The target was the Asp23/Gls24 family envelope stress response protein from Megasphaera.

Target sequence: MDEEQDFAYAVSEKALRHIAETAGREVPGVVAIRSRSVSVAGGIVRVHLAVRARYGGDLHHLALAVQQRAAAVIEEMAEPEGLDISVTIEDLAFPPAE

Starting minibinder sequence: MSEEELKKEAKELIEEISEVIDELMKKKGFKNTIVILDASGEGPLNFFIDGGDKVEVEENPSPEERVEILKKILEELKKKLQ

Here is the predicted structure of the unmutated complex.
Amino acid sequence: MDEEQDFAYAVSEKALRHIAETAGREVPGVVAIRSRSVSVAGGIVRVHLAVRARYGGDLHHLALAVQQRAAAVIEEMAEPEGLDISVTIEDLAFPPAE
Amino acid sequence: MSEEELKKEAKELIEEISEVIDELMKKKGFKNTIVILDASGEGPLNFFIDGGDKVEVEENPSPEERVEILKKILEELKKKLQ
């Protein structure tokens, strides 16, 4: 087993996508989530998440929670020099209305 | 225009807005946006930008009003992209 330390791990866009989607999916009220875009340039991570949310909840709080949750996990796992997370709730899940 | 046609147009506008937001993030340093653009016509219509640009908060507009507001949002975002 190597005892050598390796702290310079490049986090791929695929990994960032998975991290962001998994973190956002944990927020109550998120029915579906996908990464619309993910980019890494100069240590700056940019993620745009598209969310389908359950109707009837506080959508602004839900969007903020998704943004904050994804940011916290990406900061912990990737330690980016900058982080921009945008969230679009593009659809609602309506059992009786639609 | 029927309600169904207005909902379809709103969905198309939401997709266009999302594409412009992606470009603004890449090219103009747009960051930390929160956008609530429900195409069903029964949810709220909100647009928030933390740390940069104007925030618009909309109640639940009529289907016709929703399309007009979405068009205005798209137009304003395209200006920022130029």
């Amino acid at each position: 087993m190597d005892e050598e330390q390796d702290f310079a791990y490049a986090v791929s866009e695929k990994a960032l996508r998975h991290i962001a989607e998994t973190a956002g999916r944990e927020v109550p009220g998120v029915v579906a989530i996908r990464s619309r875009s993910v980019s890494v340039a100069g240590g700056i991570v940019r993620v745009h998440l598209a969310v389908r949310a359950r109707y009837g909840g506080d959508l602004h709080h839900l969007a903020l929670a998704v943004q904050q949750r994804a940011a916290a996990v990406i900061e912990e796992m990737a330690e980016p020099e900058g982080l921009d997370i945008s969230v679009t709730i593009e659809d609602l899940a309506f059992p009786p209305a639609e | 225009m029927s309600e169904e046609e207005l909902k379809k147009e709103a969905k198309e506008l939401i997709e266009e807005i999302s594409e412009v937001i992606d470009e603004l993030m890449k090219k103009k340093g747009f960051k930390n946006t929160i956008v609530i653009l429900d195409a069903s016509g029964e949810g709220p219509l909100n647009f928030f930008i933390d740390g940069g640009d104007k925030v618009e908060v909309e109640e639940n507009p009529s289907p016709e009003e929703r399309v007009e507001i979405l068009k205005k949002i798209l137009e304003e975002l395209k200006k920022k992209l130029q």

All structures and effects on binding were computed with a model rather than measured.

## Candidate 1

Together, the binder mutations D22E, V35A and D38P were expected to help binding greatly. Glu22 kept the salt bridge to target Arg36 and the hydrogen bond to His48, lost one to Ser37, and now packed against all three. Ala35 preserved backbone pairing with target Val87 and Ile89. Pro38 removed a negative charge beside target Asp91 and rested against that residue, while binder Ala39 gained a backbone hydrogen bond with target Glu90. Reduced repulsion and the longer reach of glutamate plausibly contributed, although neither was isolated. This became the working design.

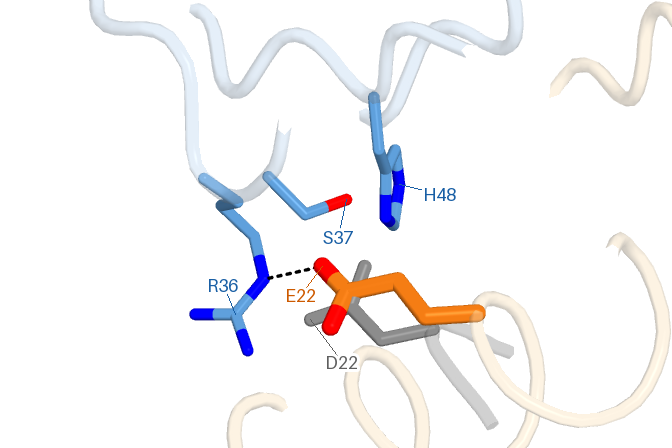
Binder mutation D22E is shown with the old side chain in gray, the new one in orange, and target Arg36, Ser37 and His48 in blue. Throughout, dashed lines are the polar contacts of just the one model drawn; the description keeps to bonds found in a majority of the models.

## Candidate 2

Adding I21T, A39Y and F48N was expected to hurt, and the working design was kept. Tyr39 added packing and a hydrogen bond to target Glu90, and Thr21 still touched target His48. However, Asn48 lost the contact that the binder's phenylalanine had made with target His60, as did binder Ile34. Poorer packing around that histidine may have outweighed the gains.

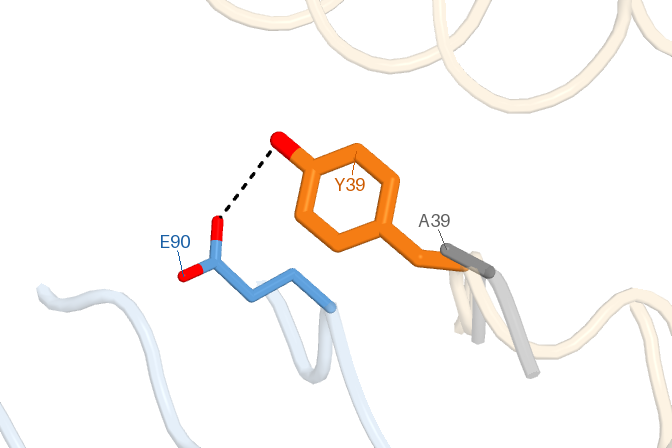
Binder mutation A39Y is shown beside target Glu90.

## Candidate 3

The pair E19Q and I21V was expected to hurt and was dropped. Binder position 19 only grazed target Arg36 with either side chain, and Val21 lay against target His48 as isoleucine had. The contacts did not explain the result, though valine's smaller surface and lower helix propensity may have mattered.

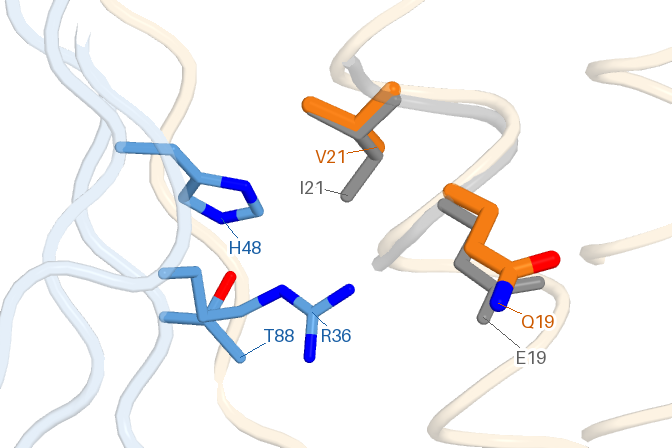
Binder mutations I21V and E19Q appear with target Arg36, His48 and Thr88.

## Candidate 4

Combining E22Y with A39L was expected to hurt severely, so neither was retained. The binder could not be placed reliably on the target, leaving the new contacts unknown. Glu22 had engaged target Arg36, Ser37 and His48, and a bulky, neutral tyrosine could not have reproduced its salt bridge. Leu39, at a position whose backbone had bonded to target Glu90, may also have contributed.

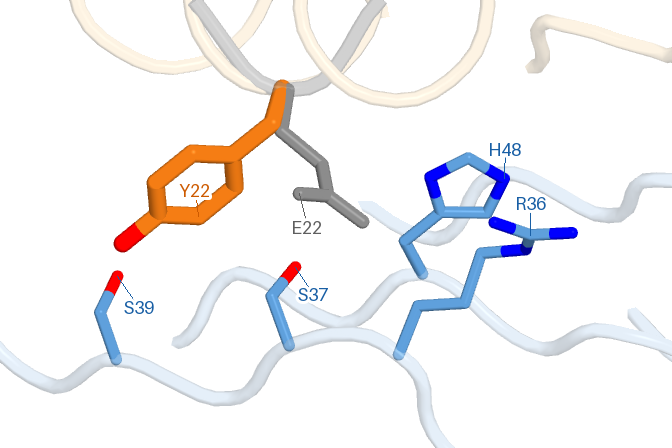
Binder mutation E22Y is drawn with target Arg36, Ser37, Ser39 and His48.

## Candidate 5

I21S and I34L were expected to hurt greatly and were discarded. The small, polar Ser21 no longer held contact with target His48. Leu34 kept target Ala63 and Leu64 but exchanged His60 and Gln67 for Val87, and neighboring binder Asn32 lost its hydrogen bonds to target Gln67, Asp84 and Ile85. Either the shorter helix residue or the altered branching in the strand could have been responsible.

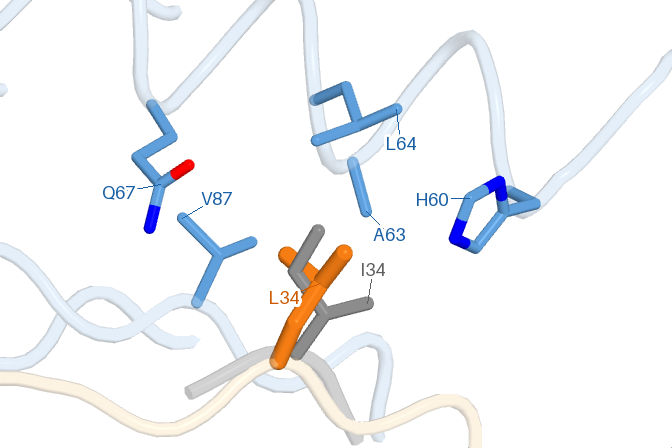
Binder mutation I34L is shown among target His60, Ala63, Leu64, Gln67 and Val87.

## Candidate 6

T33I and E42M were expected to help, and both entered the working design. Ile33 gave up threonine's side-chain hydrogen bond to target Ser86 and a backbone bond to Gln67, but kept its backbone bonds to Ser86 and Val87. In the following binder loop, Met42 contacted target Tyr55 as well as Phe94, whereas glutamate had reached only Phe94. A flexible, nonpolar side chain plausibly suited these aromatic rings better, but the two mutations were not separated.

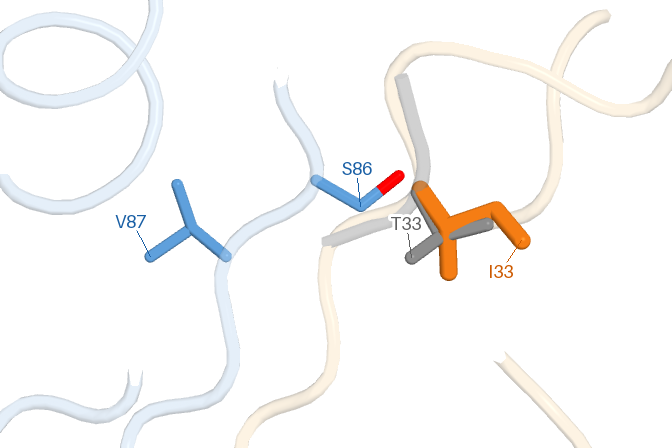
Binder mutation T33I appears beside target Ser86 and Val87.

## Candidate 7

With A39P, N46F and E58Y, binding was expected to stay about the same, and the working design was unchanged. Pro39, which lacks an amide hydrogen, lost the backbone bond to target Glu90 and leaned on Asp91 instead. Phe46 newly reached target His60 while binder Ile34 lost that contact, and binder Met42 lost target Phe94. Position 58 remained outside the interface. Gains and losses may have cancelled.

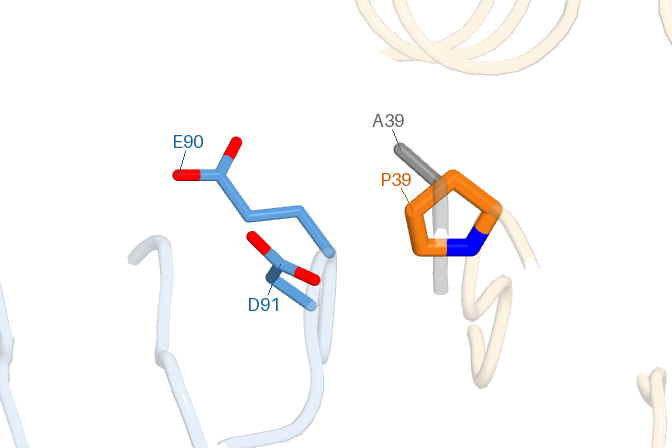
Binder mutation A39P is drawn with target Glu90 and Asp91.

## Candidate 8

Pairing I34V with A39P was expected to hurt, and the pair was set aside. Ile34 had spanned His60, Ala63, Leu64 and Gln67 on the target helix, whereas valine reached only Ala63. Pro39 again lost the bond to target Glu90, and binder Asn32 lost its bond to target Ile85. Because A39P had been tolerated in candidate 7, the shortened residue 34 was the likelier cause.

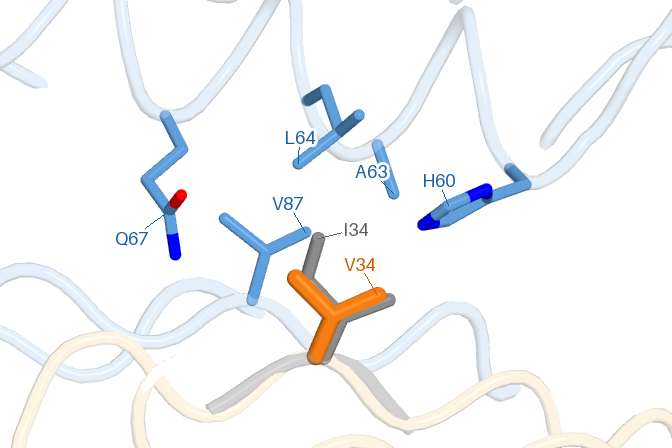
Binder mutation I34V is shown with target His60, Ala63, Leu64, Gln67 and Val87.

## Candidate 9

The mutations S18Q and I33L were expected to hurt and were not adopted. Ser18 had touched only target Arg36, while glutamine also reached His48 and Thr88 and hydrogen-bonded to Glu90. Leu33 kept the same backbone bonds as isoleucine. These contacts offered no explanation, although leucine generally favors strands less than the β-branched isoleucine does.

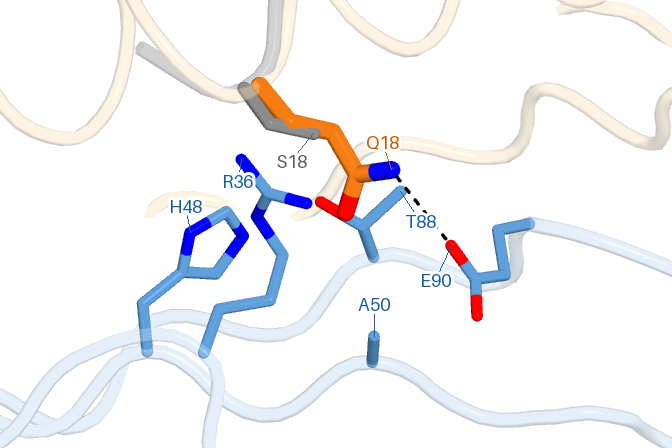
Binder mutation S18Q appears with target Arg36, His48, Ala50, Thr88 and Glu90.

## Candidate 10

Introducing E19D and I34H was expected to hurt, so the working design stood. Asp19 turned a marginal contact with target Arg36 into a salt bridge. His34 traded target His60 for Val87, binder Asn32 lost its bond to target Gln67, and binder Glu15 came near the like charge of target Glu90. A polar ring probably fitted the largely nonpolar site around target Ala63 and Leu64 less well than isoleucine.

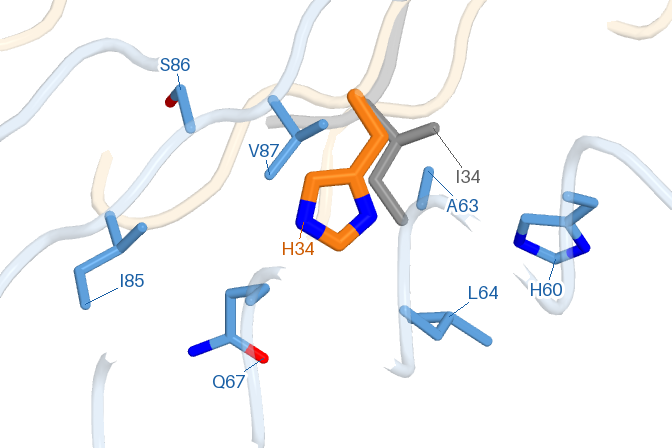
Binder mutation I34H is drawn with target His60, Ala63, Leu64, Gln67 and Ile85 through Val87.

## Candidate 11

I34H, this time with N46F, was expected to hurt substantially, and neither was kept. His34 lost target His60 and Ala63 while gaining Val87, and Phe46, like the asparagine before it, found no stable partner. Binder Asn32 lost its bonds to both target Gln67 and Ile85, suggesting that a poor fit at position 34 disturbed the adjacent loop.

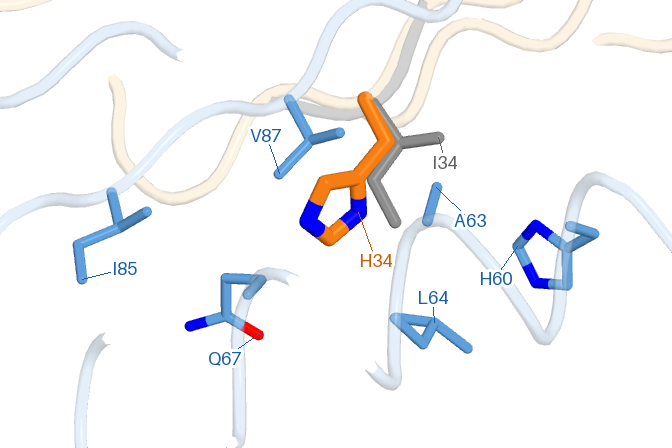
Binder mutation I34H is shown among target His60, Ala63, Leu64, Gln67, Ile85 and Val87.

## Candidate 12

The combination of K26E, I34H and N46F was expected to hurt greatly and was rejected. Glu26, like lysine, only brushed target Ser39 and Arg46. Phe46 reached target His60 here, but His34 retained only Ala63 and Leu64, and binder Asn32 again lost its original bonds to target Gln67 and Ile85, despite forming a different one to Gln67. The shared histidine was the likeliest liability across candidates 10 to 12.

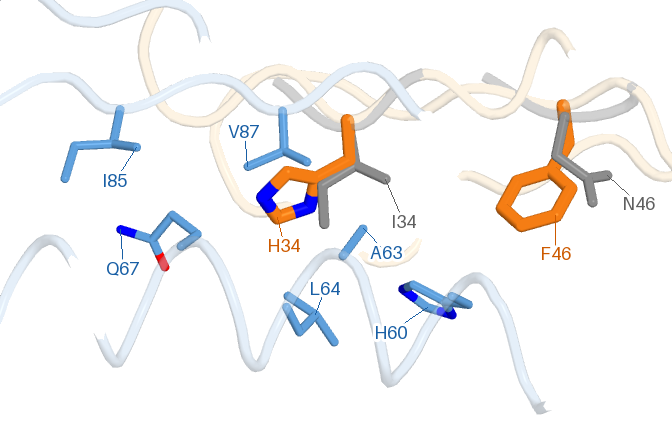
Binder mutations I34H and N46F appear with target His60, Ala63, Leu64, Gln67, Ile85 and Val87.

## Candidate 13

Made together, N32R, L37K and F48W were expected to hurt severely and were not carried forward. Arg32 merely lay against target Gln67, replacing asparagine's hydrogen bonds to Gln67, Asp84 and Ile85. Lys37 kept backbone pairing with target Ile89 and added contact with Thr88, while Trp48 still met target His60. Loss of the compact asparagine network was the most apparent cause, though it was not isolated.

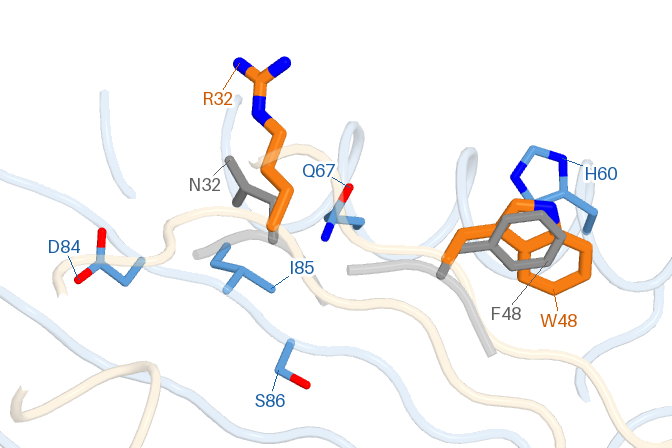
Binder mutations N32R and F48W are drawn with target His60, Gln67, Asp84, Ile85 and Ser86.

## Candidate 14

F30R with I36M was expected to hurt greatly, leaving the working design in place. Arg30 skimmed target Asp84 as phenylalanine had, and Met36 retained isoleucine's contacts with target Leu59, His60 and Ile89. Nothing in these contacts accounted for so large an effect; disruption of the binder's own fold was one possibility.

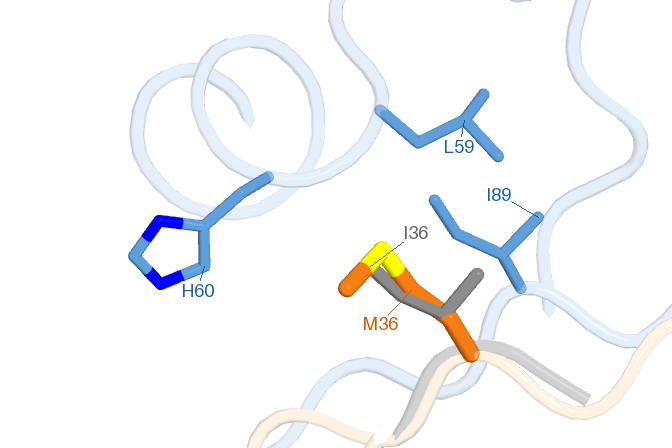
Binder mutation I36M is shown beside target Leu59, His60 and Ile89.

## Candidate 15

S18N, K26E and the reversion I33T were expected to hurt and were dropped. Asn18 added contact with target His48 and a hydrogen bond to Thr88, Thr33 restored its side-chain bond to target Ser86, and Glu26 stayed peripheral. As in candidate 9, extra contacts did not bring better predicted binding. Both candidates enlarged Ser18 and replaced Ile33, so either binder position could have mattered.

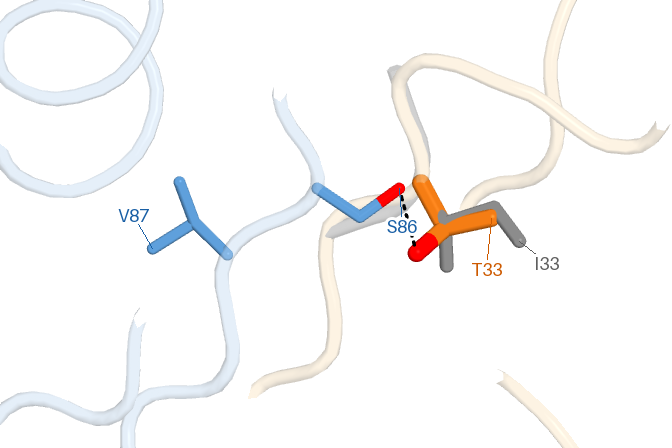
Binder mutation I33T appears with target Ser86 and Val87.

## Candidate 16

K26Q and P38L were expected to make little difference and were not retained. Gln26 remained at the fringe, near target Arg46. Leu38 kept proline's contacts with target Asp91 and Leu92 and added Glu90, while binder Ala39 lost its backbone bond to that residue. The tolerance suggested that being uncharged mattered more at position 38 than proline's rigidity.

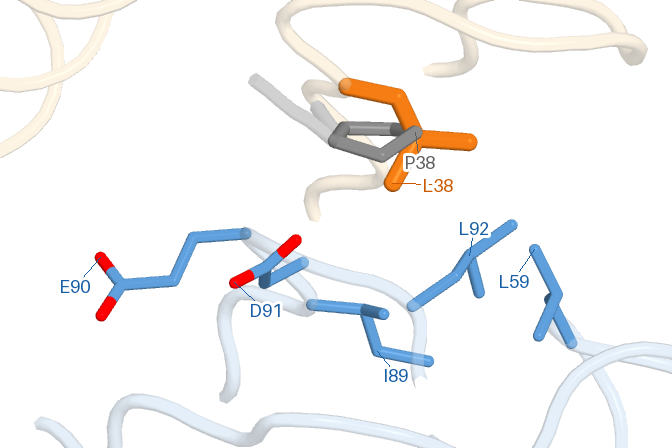
Binder mutation P38L is drawn with target Leu59, Ile89, Glu90, Asp91 and Leu92.

## Final design and target preferences

Candidate 6 was the best design overall. It carried D22E, T33I, V35A, D38P and E42M, had a confidently modelled interface, and was predicted to bind far better than the starting design.

Final sequence: MSEEELKKEAKELIEEISEVIEELMKKKGFKNIIAILPASGMGPLNFFIDGGDKVEVEENPSPEERVEILKKILEELKKKLQ

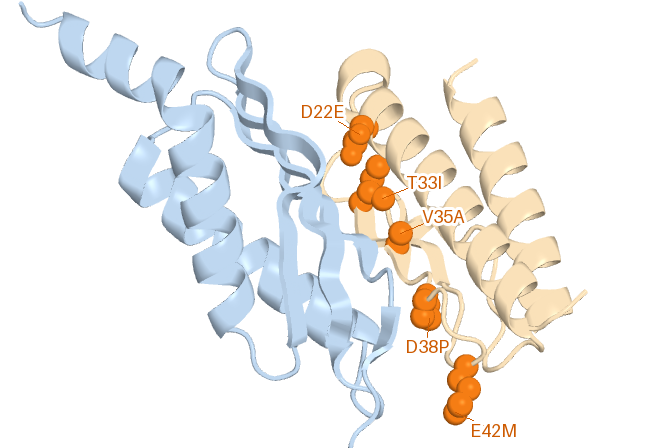
The final complex is shown with the target in pale blue, the binder in pale orange, and side chains that differ from the start as orange spheres.

The predictions favored a binder that paired its backbone at positions 33, 35 and 37 with target Val87 and Ile89. Beside this pairing, binder Ile34, Ile36 and Phe48 supplied nonpolar packing against the target helix between Leu59 and Gln67. Isoleucine at 34 was the best-supported preference, since every candidate with leucine, valine or histidine there fared worse, although each carried other mutations. Binder Asn32 appeared to secure the start of the strand, as losing its original bonds to both target Gln67 and Ile85 always accompanied a large predicted penalty.

On the binder helix, the favored arrangement placed glutamate at 22 against target Arg36 and His48, with nonpolar Ile21 and Met25 also covering that histidine. The best combination also had a small serine at 18, isoleucine at 33, an uncharged residue at 38 beside target Asp91, and methionine at 42 against target Tyr55 and Phe94.

Because mutations were always grouped, these individual preferences remained inferences. Within that limit, the predictions argued against shrinking binder Ile21, putting a bulky neutral residue at 22, placing an acid at 38, or replacing Asn32 or Ile34. They also favored leaving binder Phe30 and Ile36 alone, and preserving existing packing over adding polar contacts at positions 18, 19 or 39.